How can a binder cover a greasy patch while also accommodating the positive charges around it? That is the problem posed by this site on a DUF222 domain-containing protein from Frankiaceae, where helices present leucine, alanine, valine and aromatic side chains alongside many arginines.

Target sequence: MQATTVAGVRGRPSAERLLGIYLNDHLAGSTAGLGLARRMARRHRALPVGPAVASIAEEIEADRAAFLALFDRLGITRRRYKVALGWLAELVARAKSNGRLVASSPLSSVVELEALRLGVEGKRLGWVTLATIARRDAELGLDPAEFDALVDRAARQADRLDHLRVQAIQEALGR

The starting design is a three-helix minibinder of 77 residues: MTEEEKFLENAIDILLRLLGDDNTNKAIDRKIEILREARDAIEENRDIVDDPEERRIYEILLEAIDIVIERLRRARS

Folding the sequences together gives this model.
């Protein structure tokens, strides 16, 4: 690991900038993930996957709240405009892809569950990064156990999404 | 030009670039469907945020989408 501590949060402009960029990139993913999970829960309310997706969406909302609190705790500025533009581009790209597969409602579910599953993996890696930093730099006052718990929680979300995605595939084939 | 006006212009530019230049009626209808899906996601995020500045950002994104939808509808004829 470089000698540049997470001190970019506390003192050095370039290191602070890099951590800020990293966390803001994960903020975009967390926002996109929550939005997608809520949209899926709403659109699939009457389908077998609906209750499970709603449960995951609630967990993702709680995880995002914990992540947002880190910006305040670390004094990191949210790069709101840039993050929002990146997220807008991602939404359009996903909708373009879904349109080609949306001839069937079950295929749309498969594609959306895949996207959410990949987003949860990005979140899990973000928590791993933060846990690693917390262990190395006690000066930040971050509890590694908090992040370890979030890593495990994201791993369980990913496993549930993998299962739901298989179920959606099986439903699409039964048409 | 204010920061919000620049943000709106940038959002419109991104939408136009990603949707492309094909303006057959069939392409326009597809673009509007894409924009409606994006719009739904943005409304969901707007509804979950407490921060007024972040909520304002989502309102501007919705405005950008609505502007592009209206331009597409006019071009459809």
């Amino acid at each position: 690991m470089q000698a540049t501590t997470v001190a970019g949060v506390r003192g050095r402009p370039s290191a602070e900038r890099l951590l800020g960029i990293y966390l803001n990139d994960h903020l975009a993913g967390s926002t996109a993930g929550l939005g997608l999970a809520r949209r899926m829960a709403r659109r699939h309310r009457a389908l077998p996957v609906g209750p499970a997706v709603a449960s995951i969406a609630e967990e993702i909302e709680a995880d995002r709240a914990a992540f947002l609190a880190l910006f305040d705790r670390l004094g990191i500025t949210r790069r709101r405009y840039k993050v929002a533009l990146g997220w807008l581009a991602e939404l359009v790209a996903r909708a373009k892809s879904n349109g080609r597969l949306v001839a069937s409602s079950p295929l749309s579910s498969v594609v959306e569950l895949e996207a959410l599953r990949l987003g949860v993996e990005g979140k899990r890696l973000g928590w791993v990064t933060l846990a690693t930093i917390a262990r190395r730099d006690a000066e930040l006052g971050l509890d590694p156990a908090e992040f370890d718990a979030l890593v495990d929680r994201a791993a369980r979300q990913a496993d549930r999404l993998d299962h739901l995605r298989v179920q959606a595939i099986q439903e699409a084939l039964g048409r | 030009m204010t920061e919000e006006e620049k943000f709106l212009e940038n959002a419109i530019d991104i939408l136009l670039r990603l949707l492309g230049d094909d303006n057959t009626n069939k392409a326009i209808d597809r673009k509007i469907e894409i924009l409606r899906e994006a719009r739904d996601a943005i409304e969901e995020n707007r509804d979950i945020v407490d921060d007024p500045e972040e909520r304002r950002i989502y309102e501007i994104l919705l405005e950008a989408i609505d502007i592009v939808i209206e331009r597409l509808r006019r071009a459809r004829s």

All structures and binding effects described here are predicted by computation, and none has been measured. Each candidate edits the working design, meaning the best so far, and is compared with it. Target residues are always marked as such; all others belong to the binder.

What does V49→W + E54→D + I57→D do? Loop residue V49 grazes target R64. On helix 3, E54 forms salt bridges with target R64 and R78, and I57 lies against target R80 and Y81.

Prediction: Binding is expected to stay about the same, so the starting design remains. W49 reaches target A84 and W87, D54 keeps only the bridge to target R78, and D57 pairs with target R80 as D51 lets go of it. Gains and losses may cancel.

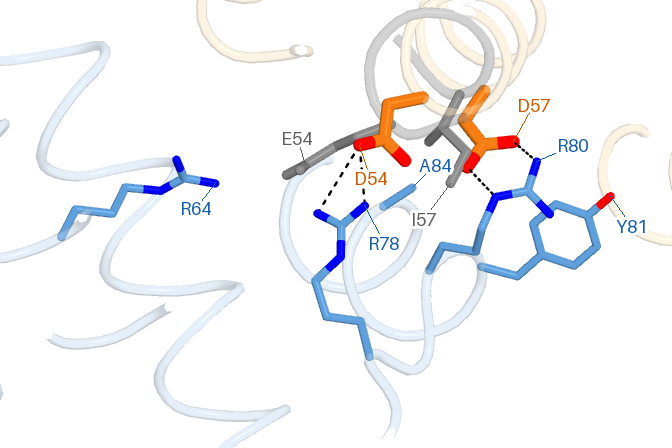
I57→D and E54→D near target R64, R78, R80 and Y81, with old side chains gray, new ones orange and target residues blue. Each close-up shows one of several predicted models, with close polar atoms joined by dashes; the description keeps to bonds found in a majority of the models.

How does A38→V + I48→V fare? Both sit on helix 2, where A38 only just reaches target L91 and V92, and I48 rests on target L34 and R38.

Prediction: The modelled interface improves, and this candidate becomes the working design. V38 nestles against target L91, V92 and L101, while V48 touches target R38 and makes a backbone hydrogen bond with it. Fuller coverage of the hydrophobic patch is a plausible reason, though neither edit is tested alone.

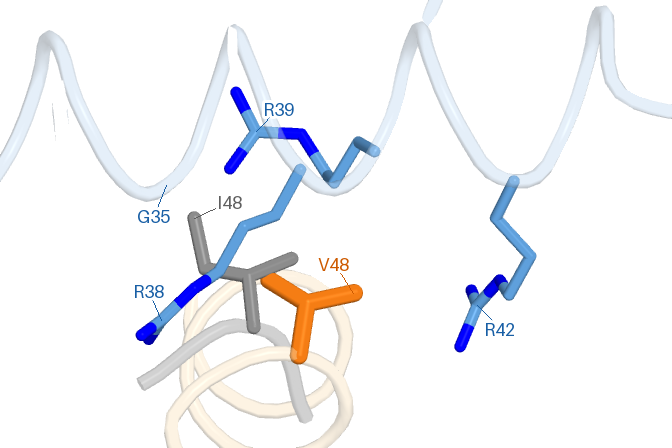
I48→V near target G35, R38 and R39, with the old binder laid onto the new pose.

What follows from E44→D + E53→K + E54→D? Each glutamate makes salt bridges: E44 on helix 2 with target R39 and R43, and on helix 3, E53 with target R80 and E54 with target R64.

Prediction: The combination is predicted to improve binding, and all three edits are carried forward. D44 keeps the bridge to target R39 and lies against target G35. D54 pairs with target R78 and R80, while K53 stays beside target R80 despite their like charges. The shorter acids may fit these arginines better, but the credit cannot be divided.

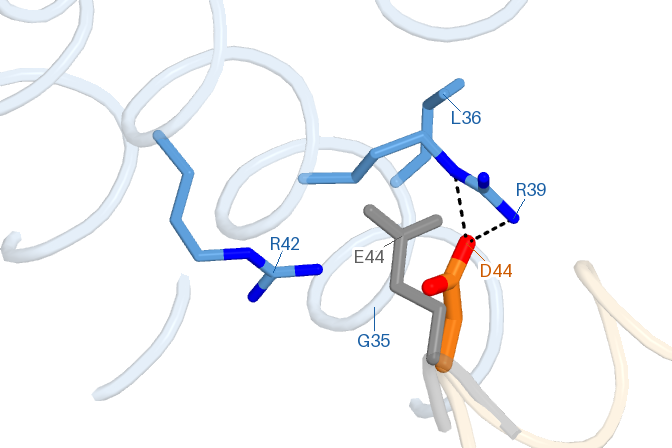
E44→D near target G35, R39 and R42, with the old binder superimposed on the new pose.

What about A41→R? This helix 2 alanine touches target L91.

Prediction: The edit is predicted to be beneficial and joins the working design. R41 retains target L91 and also lies along target R39. Two nearby positive charges would ordinarily repel, so the added contact from arginine's long side chain presumably outweighs that cost.

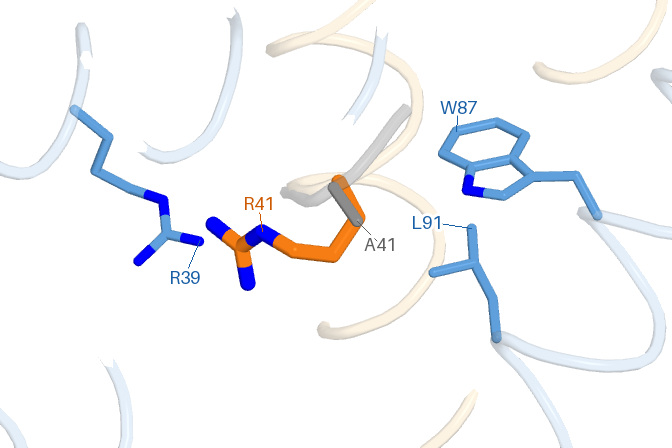
A41→R among target R39, W87 and L91.

What happens with F7→Y + I42→Q + V49→H? F7 on helix 1 covers target Y81, A84 and L85, I42 on helix 2 meets target W87, and V49 skims target T31 and R64.

Prediction: The modelled interface is about as good as before, and the edits are left out. H49 hydrogen-bonds to target R64, Y7 keeps only target Y81, adding a backbone hydrogen bond, and Q42 moves to target L88 and L91. New polar contacts may simply offset lost hydrophobic ones along helix 1.

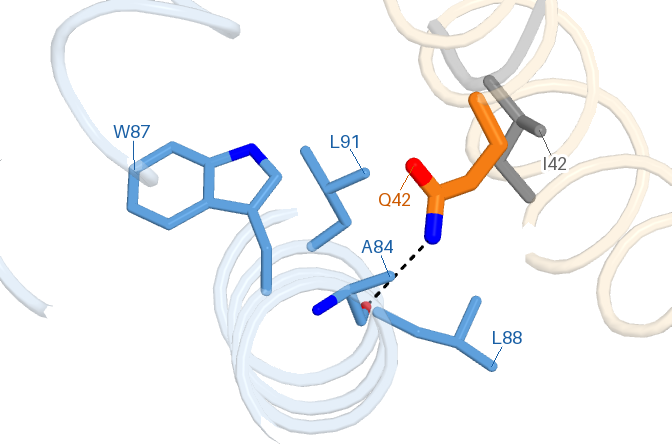
I42→Q beside target W87, L88 and L91.

How does the interface respond to L18→D? L18 on helix 1 contacts target A89 and V92, and its backbone hydrogen-bonds to target K96.

Prediction: This edit is predicted to be neutral, so L18 stays. D18 gives up the hydrophobic contacts but preserves the hydrogen bond, suggesting that the leucine side chain contributes little overall.

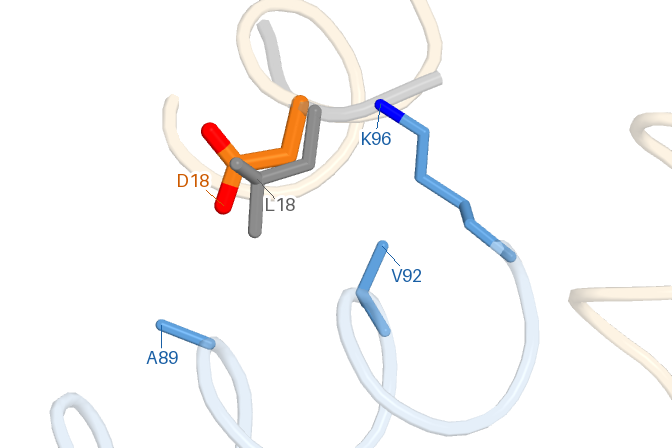
L18→D with target A89, V92 and K96.

What is the effect of E33→L + V49→E? E33 on helix 2 brushes target R100, and V49 has slight contact with target T31 and R64.

Prediction: The pair is predicted to impair binding severely and is discarded. L33 finds no lasting partner. E49 gains a salt bridge to target R64, but R30 loses its hydrogen bond to target A95 and V48 leaves target G35. Removing water from the new loop charge may cost more than the bridge returns, although the contacts do not settle the cause.

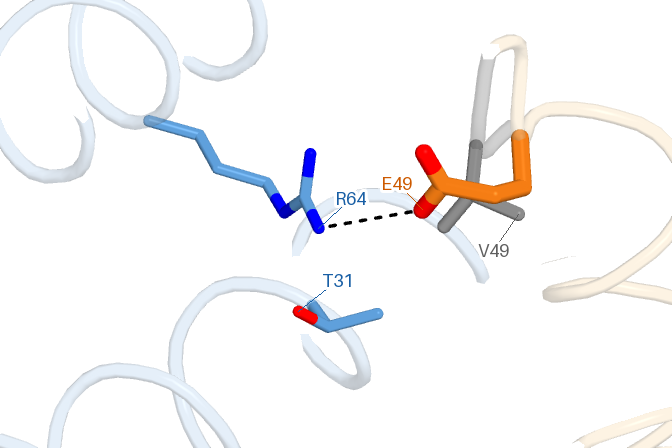
V49→E near target T31 and R64.

What does E33→D do by itself? It shortens the acid that lightly touches target R100.

Prediction: Modelled binding is essentially unchanged, and E33 is retained. D33 has no steady contact with the target, which suggests that this position is peripheral.

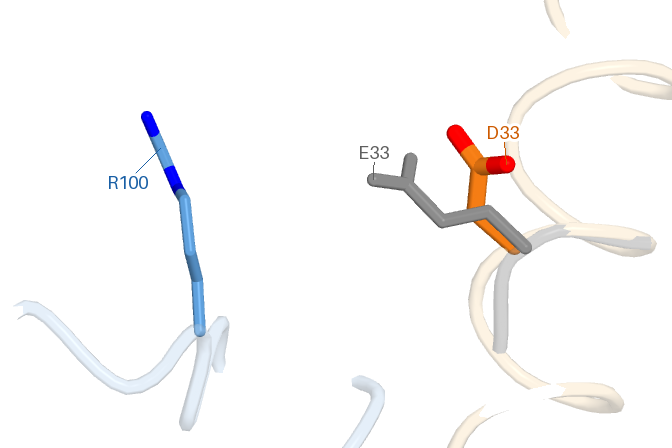
E33→D and target R100.

How does I14→F + L15→E + N45→V turn out? On helix 1, I14 sits against target L85, L88 and A89, and L15 against target L88. N45 on helix 2 touches target T31 and W87.

Prediction: The modelled interface deteriorates sharply, and the working design stands. F14 has no stable target contact, E15 lies on target L88, A89 and V92, and V45 keeps the asparagine's partners. Losing the isoleucine's fit and placing a charge on a nonpolar surface are both likely costs, though neither is isolated.

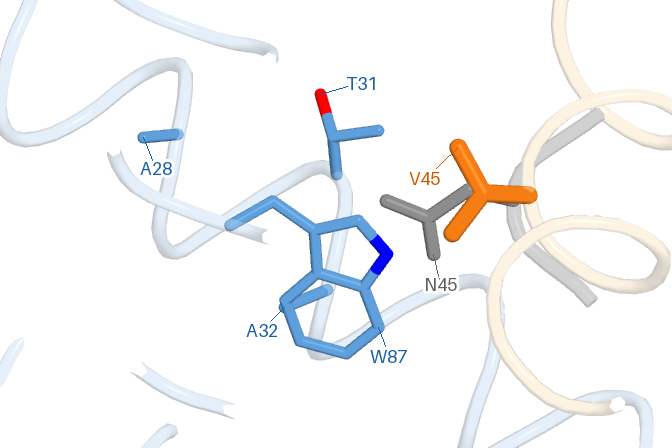
N45→V among target A28, T31, A32 and W87.

And E33→A? This removes the charge from the residue that grazes target R100.

Prediction: The edit is predicted to be neutral and is not adopted. A33 makes no persistent target contact, while D44 picks up a bridge to target R42. Since both alanine and aspartate are tolerated, the earlier loss with E33→L + V49→E more likely stems from position 49, though leucine could have a cost of its own.

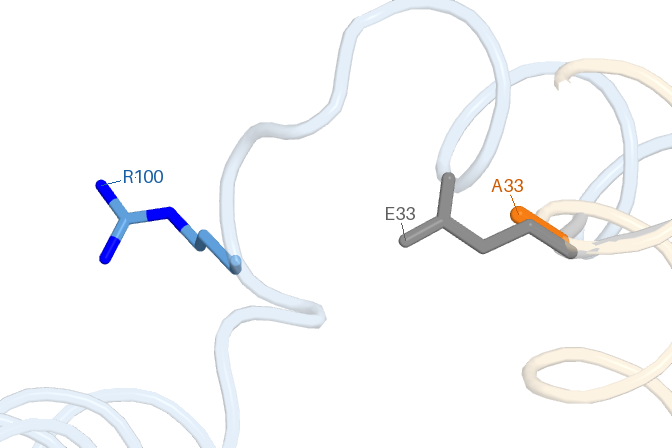
E33→A shown with target R100.

What comes of Y58→L? The tyrosine on helix 3 leans on target W87.

Prediction: Modelled binding is greatly reduced, so Y58 stays. L58 still touches target W87, while V48 slips from target G35 and D54 sits less closely against target R80. A broad aromatic ring may fit the tryptophan, or brace the binder's helices, in a way that leucine cannot.

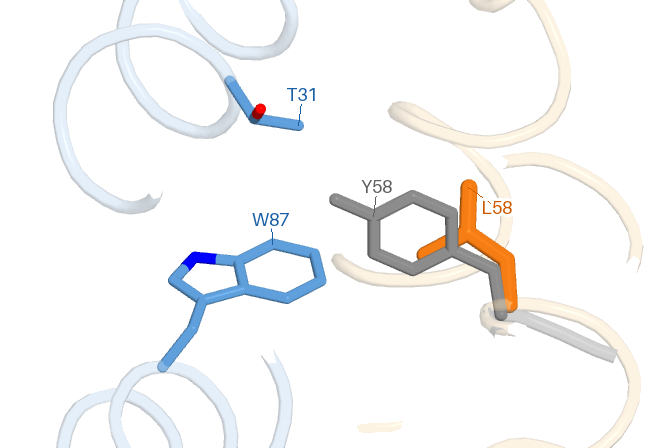
Y58→L beside target T31 and W87.

What does R30→S change? R30 on helix 2 donates hydrogen bonds to the backbone of target A95 and K96.

Prediction: Binding is predicted to be about unchanged, and the working design keeps R30. S30 makes no steady target contact. The arginine's hydrogen bonds may be worth little on balance, because water can satisfy the same backbone groups.

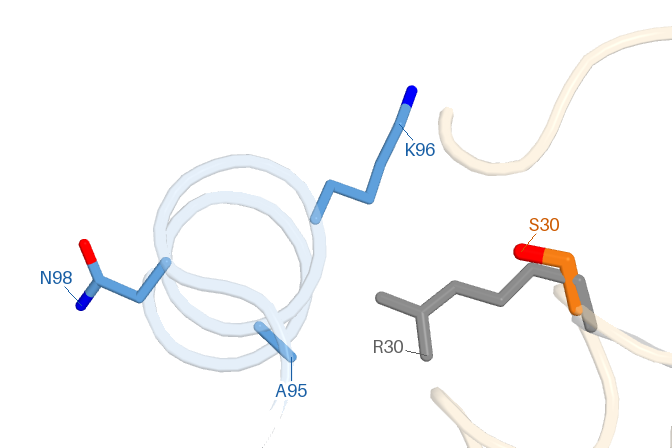
R30→S near target A95, K96 and N98.

How does D44→L + D54→Y fare? D44 touches target G35 and pairs with target R39, while D54 bridges target R78 and R80.

Prediction: These edits are predicted to be strongly deleterious and are dropped. The binder can no longer be placed reliably on the target, so new contacts cannot be described. Losing salt bridges at two separate parts of the site is a likely cause, though added bulk could also matter and neither edit can be singled out.

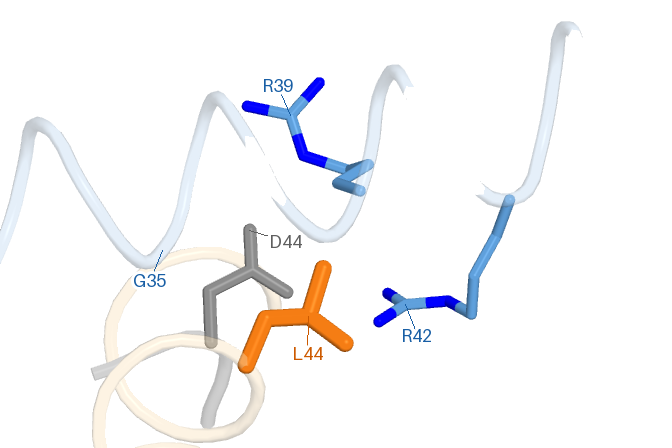
D44→L near target G35, R39 and R42, with the candidate laid onto the working design's pose.

What happens with K53→W? K53 lies against target R80, positive charge beside positive charge.

Prediction: The modelled interface deteriorates markedly, and K53 is kept. W53 contacts target R80 and Y81, but close contact is lost between D44 and target G35 and between D54 and target R80. The large ring may disturb the seating of these aspartates, outweighing any relief from repulsion.

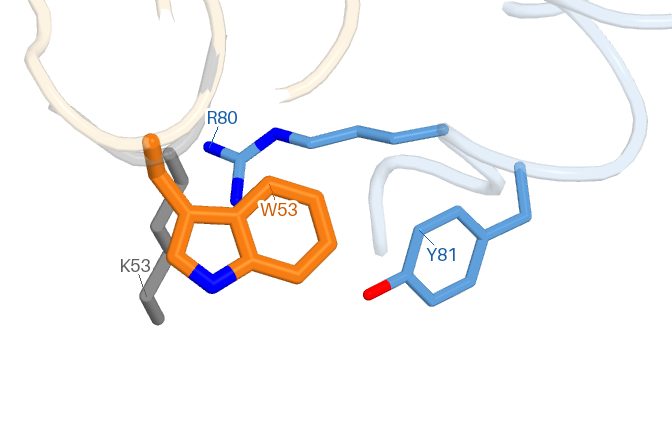
K53→W next to target R80 and Y81.

What about N10→Q + A11→R + L19→A? Along helix 1, N10 rests on target L85, A11 skims target L85 and L88, and L19 just reaches target V92.

Prediction: The set is predicted to impair binding greatly and is not kept. R11 meets target L88, while Q10 and A19 have no stable partners. The binder shifts, taking I14 off target L85 and A89 and pairing E37 with target R94. A long, charged residue at position 11 may push helix 1 aside, although the other edits could contribute.

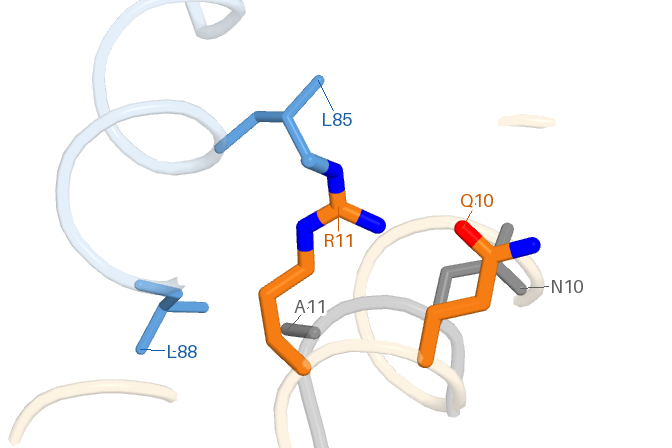
A11→R and N10→Q with target L85 and L88.

What follows from E3→M + A11→V? E3, near the start of helix 1, touches target Y81, and A11 is at the edge of contact with target L85 and L88.

Prediction: The pair is predicted to be neutral, leaving the working design as it is. M3 and V11 make much the same contacts as their predecessors, while F7, N10 and I14 lose some of theirs. Extra hydrophobic bulk here seems to bring no better fit.

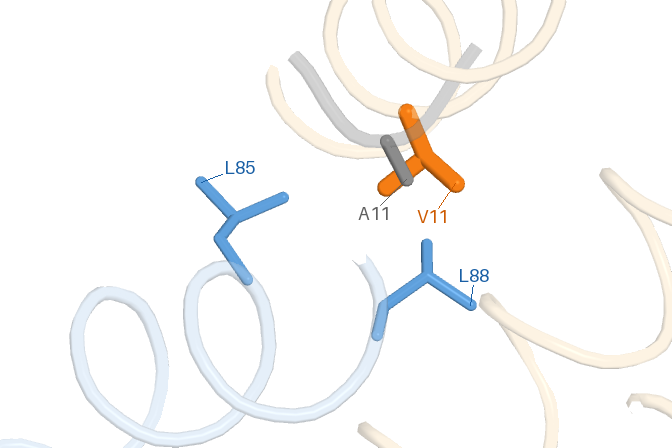
A11→V facing target L85 and L88.

How does R30→H + V48→F turn out? R30 hydrogen-bonds to the backbone of target A95 and K96, and V48 sits against target L34, G35 and R38.

Prediction: Expected binding is much reduced, and both edits are set aside. H30 loses the hydrogen bonds, F48 keeps only target R38, and D44 comes away from target G35. Because serine loses the same bonds without penalty, the bulky phenylalanine is the likelier cause.

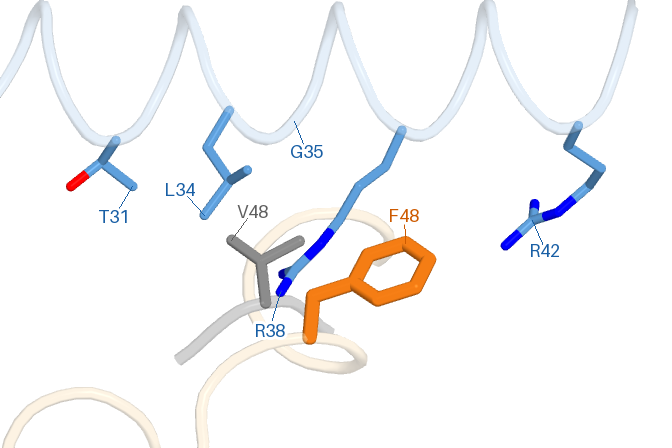
V48→F among target L34, G35 and R38.

What is the effect of L15→R? This helix 1 leucine meets target L88.

Prediction: The edit is predicted to be highly deleterious, so L15 remains. No dependable arrangement of the complex emerges. Together with the candidate containing L15→E, this suggests that charge of either sign is poorly tolerated here, whether it upsets the interface or the binder's own fold.

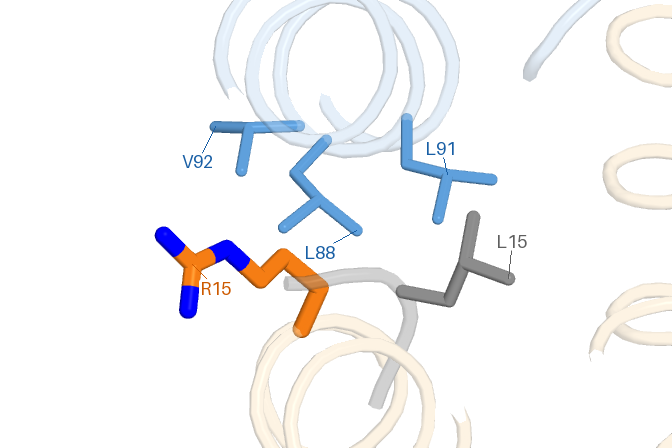
L15→R near target L88, L91 and V92.

The best design overall carries A38→V + A41→R + E44→D + I48→V + E53→K + E54→D. Its predicted binding is greatly improved over the start, and its interface is modelled with confidence.

Final sequence: MTEEEKFLENAIDILLRLLGDDNTNKAIDRKIEILREVRDRIEDNRDVVDDPKDRRIYEILLEAIDIVIERLRRARS

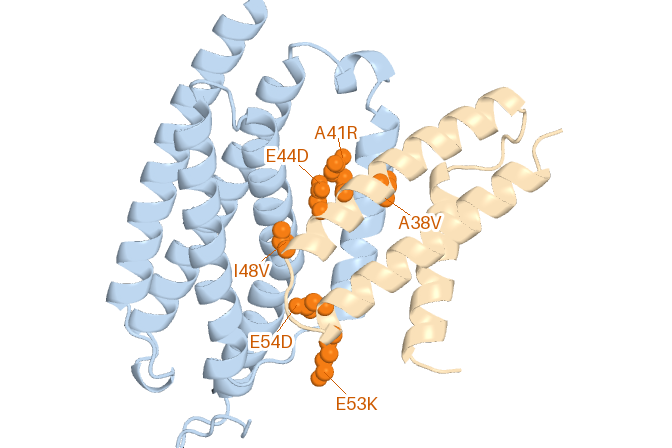
The whole final complex, with the target pale blue, the binder pale orange and the side chains that differ from the start as orange spheres.

What, then, does this target want from a binder? The predictions favor a hydrophobic center, with I14, L15 and V38 covering the target helix from L85 to V92 and an aromatic Y58 against target W87. Around it they favor short acids, D44 for target R39 and D54 for target R78 and R80, and a compact V48 beside target G35 and R38, although these were only tested in combinations. Arginine at position 41, spanning target L91 and R39, is predicted to help on its own, so a nearby like charge need not rule out a side chain that fits.

Positions 18, 30 and 33 tolerate the single edits tried there. The predictions argue against charge on the hydrophobic face of helix 1, large rings at positions 48 and 53, leucine in place of Y58, and removing both aspartates at 44 and 54. More tentatively, they disfavor glutamate at position 49, even though it forms a salt bridge.